The surface that this binder covers has two parts: a patch of strands and loops rich in nonpolar side chains, and one face of a neighbouring helix. It belongs to a bacterial hydrogenase formation chaperone of the HypC/HybG/HupF family.

The target sequence is: MCLGVPGCIESISEEDSLTRMGKVGFGGISCEVSLAYVPEARVGDYVLVHVGFALQVVDQNEAQRILEEIGKIEDLMQDDNGKLRPSPPLENPL

The starting design is an 87-residue helical minibinder: SGAAARARREMRREVRKMRRMRRKLIRRYREAGIPEDENVRMSQELIDMAEDPGLSHDTKLILSLMVKTLFALMLRKIRAAEAAAAQ

Predicted structure:
Amino acid sequence: MCLGVPGCIESISEEDSLTRMGKVGFGGISCEVSLAYVPEARVGDYVLVHVGFALQVVDQNEAQRILEEIGKIEDLMQDDNGKLRPSPPLENPL
Amino acid sequence: SGAAARARREMRREVRKMRRMRRKLIRRYREAGIPEDENVRMSQELIDMAEDPGLSHDTKLILSLMVKTLFALMLRKIRAAEAAAAQ
């Protein structure tokens, strides 16, 4: 399976098959993405996005699960300040 | 110029956070007995690309999301190995 980030097609701005382009949302940001490799994809579909390209249509539930996991990673990253924290007794280290 | 400068500083902070998280996950790989794999190598490559000043902001945002996807995969592998060791 190719590495990619799932996102939801929000709009399709260019319909020509070779230059097909769309706006794809990733839960908080949106990026313009080539849809030339997924001619069957429509607004509301979830697609795996590699740098600049959508590669395949994916299952909505699987896409949402992956996006939830990315959110959990982002939460874990927020606690990284590079210093020892004064820990209350109940806090567990990662 | 002000907005662009803020965006560059925010991305440098994000790259630092990603490098720190990557180090934590590699340490947990080692502790769980997991040899370094394609996720480890690819995360380094993607983080390095996200620091490239020649890439657009949107490209860097997608790269950061790809890194976080790799981190989720690494963490899943760590948890599976820890569960197997605990039985």

The binder's third helix runs across the target's Leu3, Val5, Phe26, Ile29 and Cys31 and along the target helix that bears Ile70, Ile73 and Glu74. Its first helix meets Leu76 and Met77 of that same target helix. Every structure and effect described here is computed, not measured. All mutations are in the binder, and each variant is compared with the template, the best design up to that point.

T69V alters a third-helix threonine that only grazes the target's Leu3, Val5 and Ile70. So changed, the binder is predicted to bind the target more readily. Val69 rests against target Leu3 and Ile70, and the binder's Phe71 gains contact with target Met77. Valine has nearly the shape of threonine, with a methyl group in place of the hydroxyl, so the gain probably comes from matching nonpolar surroundings with no need for more room. The variant becomes the template.

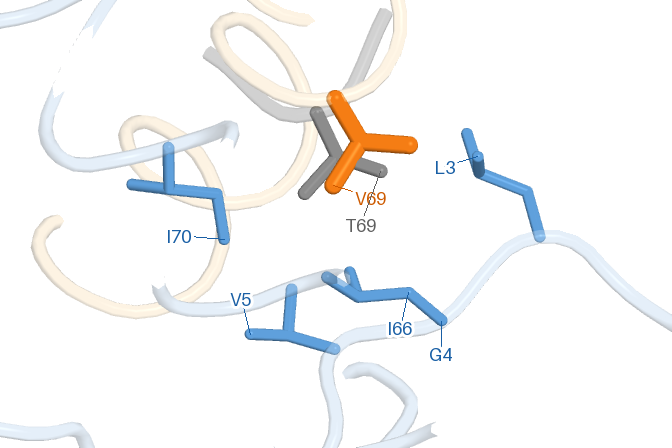
T69V is shown with the old side chain in gray, the new one in orange, and target residues Leu3, Gly4, Val5, Ile66 and Ile70 in blue. Throughout, dashed lines are the polar contacts of just the one model drawn; the text follows the consensus of the predictions, so the two can differ.

One turn along the helix, A72G removes a methyl group that lies against the target's Ile73. The A72G variant loses predicted affinity. Glycine hardly reaches that isoleucine, and the binder's Leu61 parts from target Cys31. Even a methyl group appears to be useful packing here, and glycine also tends to destabilize a helix. Ala72 stays.

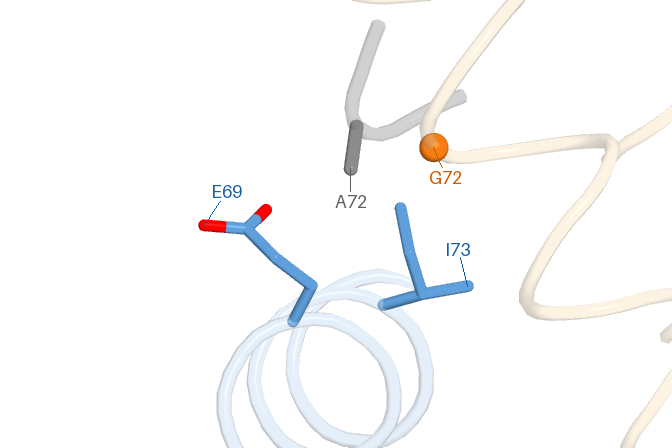
A72G is shown beside target Glu69 and Ile73.

L70I and F71V come together in the third helix, where Leu70 touches the target's Leu3 and Phe71 covers its Ile73 and Met77. Given both, the binder is predicted to bind far worse. No reliable placement on the target emerges, so new contacts cannot be described. Valine is much smaller than phenylalanine, and both replacements branch at the beta carbon, which helices tolerate less well. Either mutation could be responsible, and neither is kept.

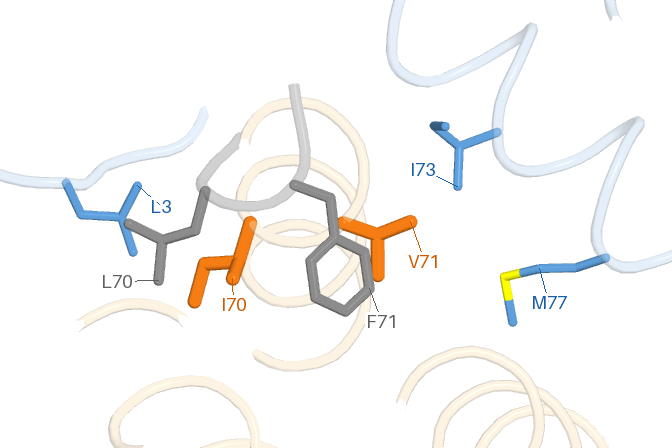
L70I and F71V are shown with target Leu3, Ile73 and Met77.

L61T puts a smaller, more polar residue in place of a third-helix leucine that sits on the target's Ile29 and Cys31. It is expected to leave binding about as it is. Thr61 keeps the cysteine contact but not the isoleucine one, and the binder's Phe71 loses touch with target Met77. These contacts seem to have some slack. With nothing gained, the template is unchanged.

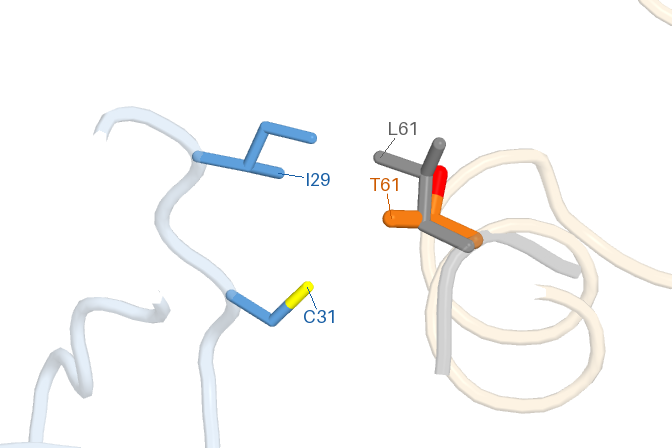
L61T is shown next to target Ile29 and Cys31.

In the first helix, M21D replaces a methionine that leans on the target's Leu76 and Met77. In this binder, the mutation sharply reduces predicted binding, and the modelled complex becomes too uncertain to read. Aspartate is short and charged. It would probably fail to cover these greasy side chains and would be costly to strip of water beside them. Met21 remains.

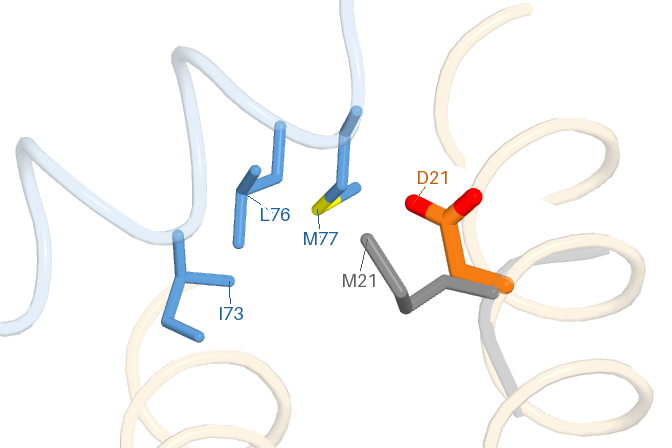
M21D, laid onto the template's pose, is shown with target Ile73, Leu76 and Met77.

M21A shortens the same methionine, while A72R places a long, charged side chain where alanine meets the target's Ile73. It would seem from the prediction that the pair leaves affinity much lower. Again there is no trustworthy arrangement of the two chains. Lost nonpolar cover at position 21 and crowding at position 72 are both plausible causes, but this variant cannot separate them, and it is set aside.

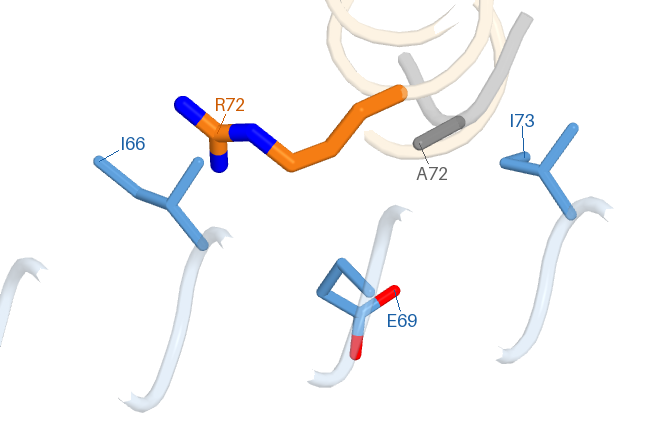
A72R is shown among target Ile66, Glu69 and Ile73.

A72N, on its own, exchanges the methyl group facing target Ile73 for a polar amide. The binder is now predicted to bind less readily. Asn72 touches the target's Glu69 as well as Ile73, but the whole binder settles differently. Its Ile62 and Met66 pick up target Ile29 and His50, while its Leu61, Leu63 and Met66 let go of target Cys31, Val51 and Leu3, respectively. Taken with the glycine and arginine variants, this suggests a close fit that suits alanine, which is retained.

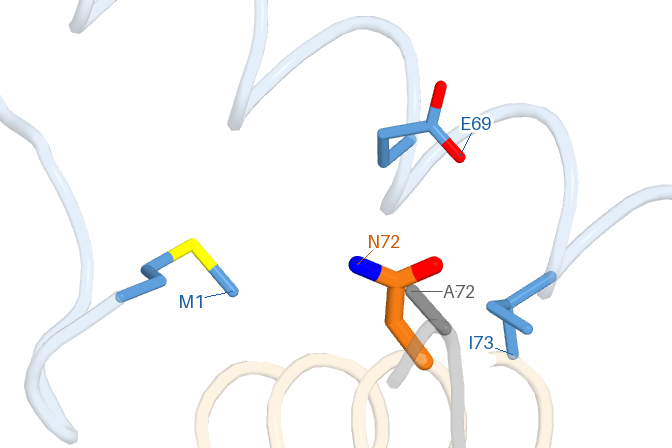
A72N is shown with target Met1, Glu69 and Ile73.

K17L and D58E fall at separate parts of the interface. Lys17, in the first helix, lies along the target's Met77, while Asp58, in the third, touches target Cys31 and hydrogen-bonds to the backbone of target Glu32. The variant roughly keeps its predicted affinity. Leu17 and Glu58 preserve the methionine and cysteine contacts, but the hydrogen bond is gone, as is the contact of binder Leu61 with Cys31. Leucine may simply stand in for the hydrocarbon stem of lysine, although opposing effects could also cancel. Neither mutation is adopted.

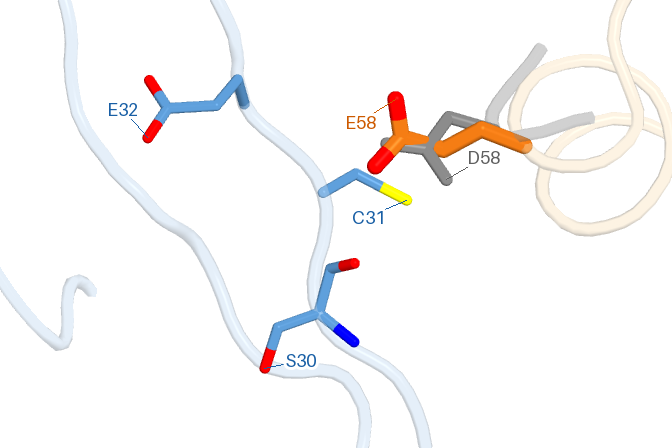
D58E is shown beside target Ser30, Cys31 and Glu32.

E14F and M18L both face the target's Met77 from the first helix, where Glu14 brushes it and Met18 presses against it. With these two mutations, the binder is expected to bind worse. Leu18 still meets Met77, but Phe14 only skims it and target Leu94. The binder moves, and its Asp58, Leu63 and Phe71 lose their contacts with target Cys31, Val51 and Met77, respectively. The added ring finds little to cover, yet which mutation causes the movement is unclear. Both are dropped.

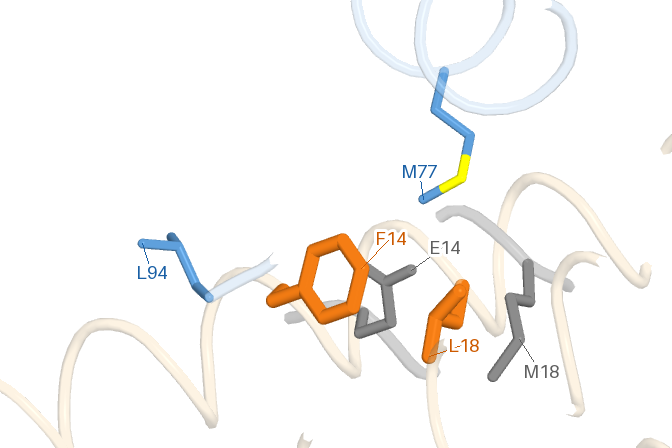
E14F and M18L are shown with target Met77 and Leu94.

F71H keeps a ring at the position that spans the target's Ile73 and Met77, but makes it smaller and more polar. It is expected to weaken binding greatly, and no dependable complex is obtained. A flat ring alone is apparently not enough. In agreement with the earlier valine-containing variant, the site seems to need a side chain that is both large and hydrophobic. Phe71 stays.

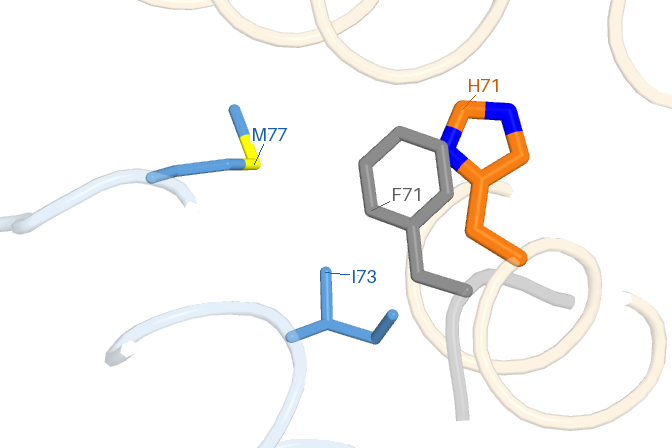
F71H is shown against target Ile73 and Met77.

K17E reverses the charge of the lysine lying along target Met77. In this binder, it reduces predicted binding. Glu17 makes only glancing contact with the target's Met77 and Asn81. The binder's Arg13, Met66 and Leu73 find new partners, but its Leu61, Leu63 and Leu65 lose target Cys31, Val51 and Phe26, respectively. Since leucine was tolerated at position 17 in a paired variant, positive charge is probably not essential. More likely, glutamate offers too little nonpolar surface, or its charge is unwelcome near the target's acidic helix. The template keeps Lys17.

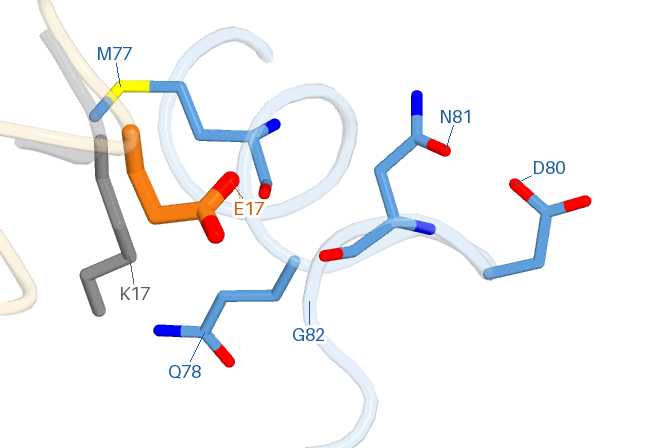
K17E is shown with target Met77, Gln78, Asp80, Asn81 and Gly82.

M21F puts an aromatic ring in place of the methionine on target Leu76 and Met77. It comes with L73Q, at a third-helix leucine that has no lasting contact with the target. The pair appears to leave predicted affinity higher. Phe21 holds both earlier partners and extends to the target's Ile73, while the binder's Gln73 remains out of contact. Broader hydrophobic cover is the natural explanation, and it fits the aspartate and alanine variants at position 21, though a contribution from L73Q cannot be excluded. Both mutations enter the template.

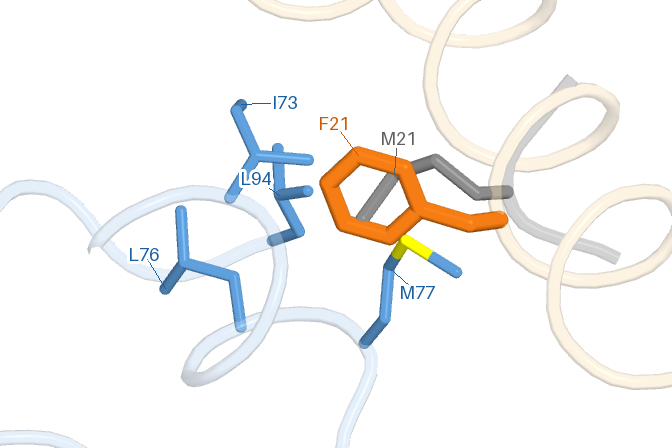
M21F is shown with target Ile73, Leu76, Met77 and Leu94.

I62V and K68I alter the third helix. Ile62 contacts the target's Cys31 and Val49, while Lys68 stretches across target Ile70, Ile73 and Met77 and forms a salt bridge with target Glu74. The binder is now predicted to bind far less readily. Val62 no longer reaches Val49, and Ile68 keeps the lysine's neighbours but cannot make the salt bridge. The binder also repositions, bringing its Ala72 against target Glu69 and drawing its Phe21 off target Ile73. The lost charge pair and the shorter reach at position 62 may each contribute. The template stands.

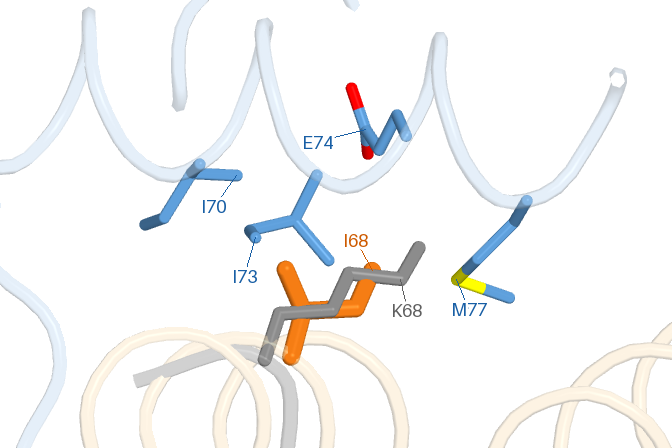
K68I is shown with target Ile70, Ile73, Glu74 and Met77.

E82L changes a glutamate near the end of the third helix that has no regular partner on the target. The E82L variant keeps about the same predicted affinity. Leucine finds no partner either, and a hydrophobic side chain presumably offers little without a surface to bury against. It is not carried forward.

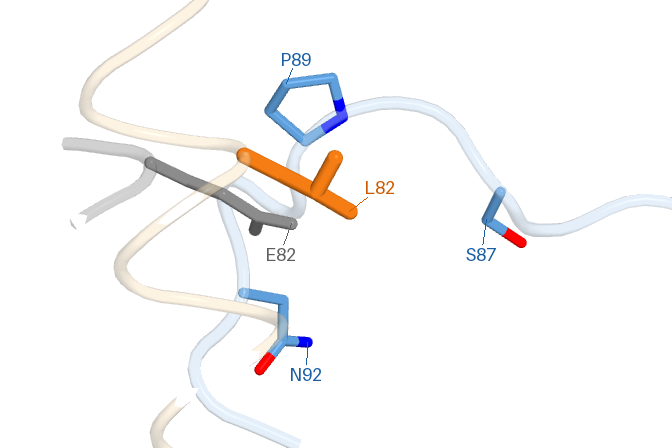
E82L is shown with target Ser87, Pro89 and Asn92.

G2S and R28E change first-helix residues that both stand clear of the target. Given these, the binder is predicted to bind much as before. Neither new residue engages the target, which probably explains the indifference. Elsewhere, the binder's Thr59 leaves target Val51 and its Arg76 approaches the like-charged target Arg65, with no evident net effect. The template is unchanged.

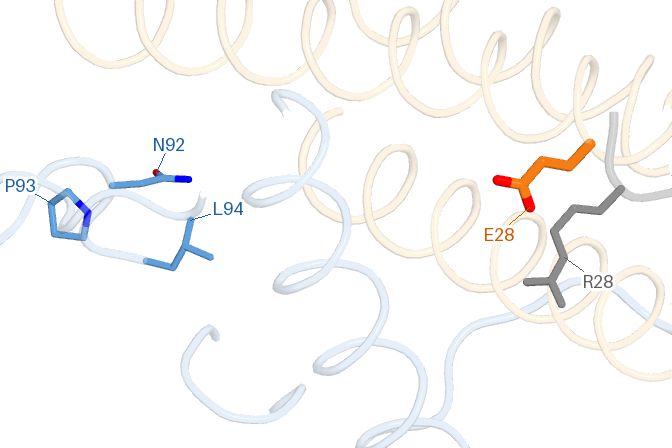
R28E is shown with target Asn92, Pro93 and Leu94.

M66E introduces a charge in the middle of the third helix, where methionine rests on the target's Leu3 and Val5. It is expected to improve binding greatly. Glu66 lies against target Gly4, Val5 and His50, and forms hydrogen bonds with His50 and the backbone of target Val51. The binder's Met49 and Val69 gain contact with target Val51 and Val5, respectively, while its Leu70 leaves target Leu3. This site looks nonpolar from the methionine's contacts, but it holds polar groups that methionine serves poorly. Glutamate seems to have the length and geometry to pair with them, repaying the cost of shedding water. This variant becomes the template.

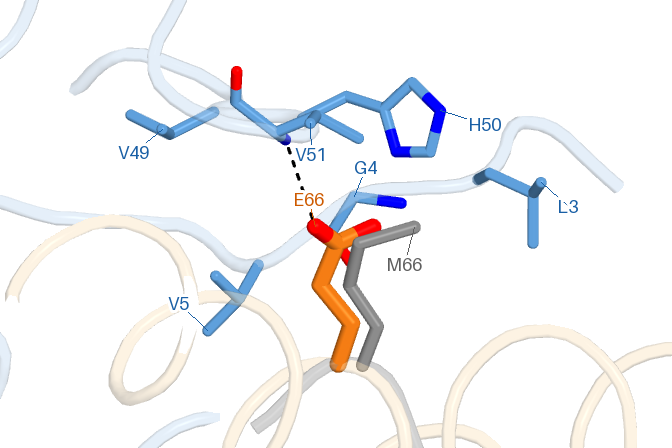
M66E is shown with target Leu3, Gly4, Val5, Val49, His50 and Val51.

R20K swaps one basic residue for another in the first helix, where arginine lightly touches the target's Asn81. In this binder, it does not appreciably alter predicted binding. Lys20 forms a hydrogen bond to the backbone of target Asp80, but such a bond at the rim probably gains little over one made with water. Arg20 is kept.

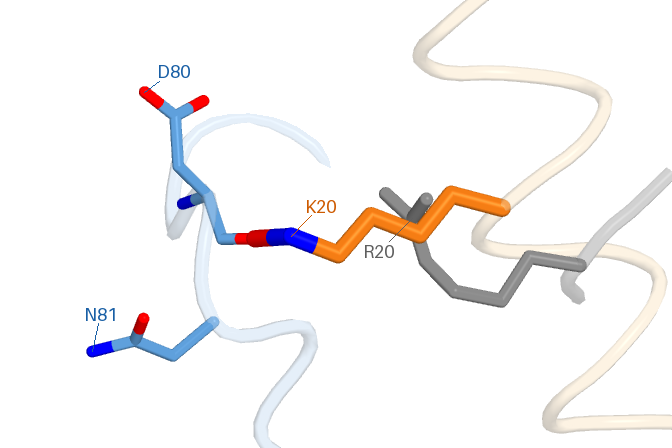
R20K is shown beside target Asp80 and Asn81.

The best design overall carries M21F, M66E, T69V and L73Q, and is predicted to bind far better than the starting design, with a confidently modelled interface.

Its sequence is: SGAAARARREMRREVRKMRRFRRKLIRRYREAGIPEDENVRMSQELIDMAEDPGLSHDTKLILSLEVKVLFAQMLRKIRAAEAAAAQ

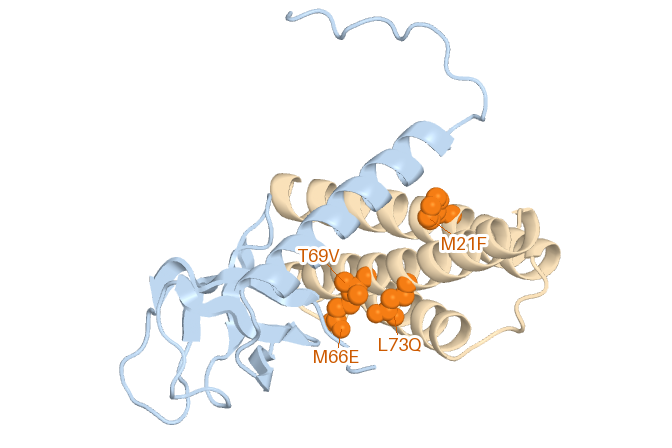
The final complex is shown with the target in pale blue, the binder in pale orange, and side chains that differ from the start as orange spheres.

For this target, the predictions favor large hydrophobic side chains over the helical face formed by its Ile73, Leu76 and Met77, supplied by phenylalanines at binder positions 21 and 71 with Met18 alongside. Smaller nonpolar residues suit the positions nearby: alanine at 72 against target Ile73, and valine at 69 against target Val5 and Ile70. The binder's Ile62 and Leu65 cover the patch around target Phe26. Polar groups are favored where they have definite partners, above all glutamate at 66, bonded to the target's His50 and Val51 backbone. Lysine at 68, paired with target Glu74, and isoleucine at 62 are both worth keeping, although they were only changed together. The final model also pairs the binder's Lys24 and Arg76 with target Asp80 and Glu69, but neither was tested by mutation.

The predictions argue against small or polar residues at binder positions 21 and 71, against glycine or bulkier polar residues at 72, and against glutamate at 17. They show little to gain from changes at the rim or away from the interface, such as those at positions 2, 20, 28 and 82.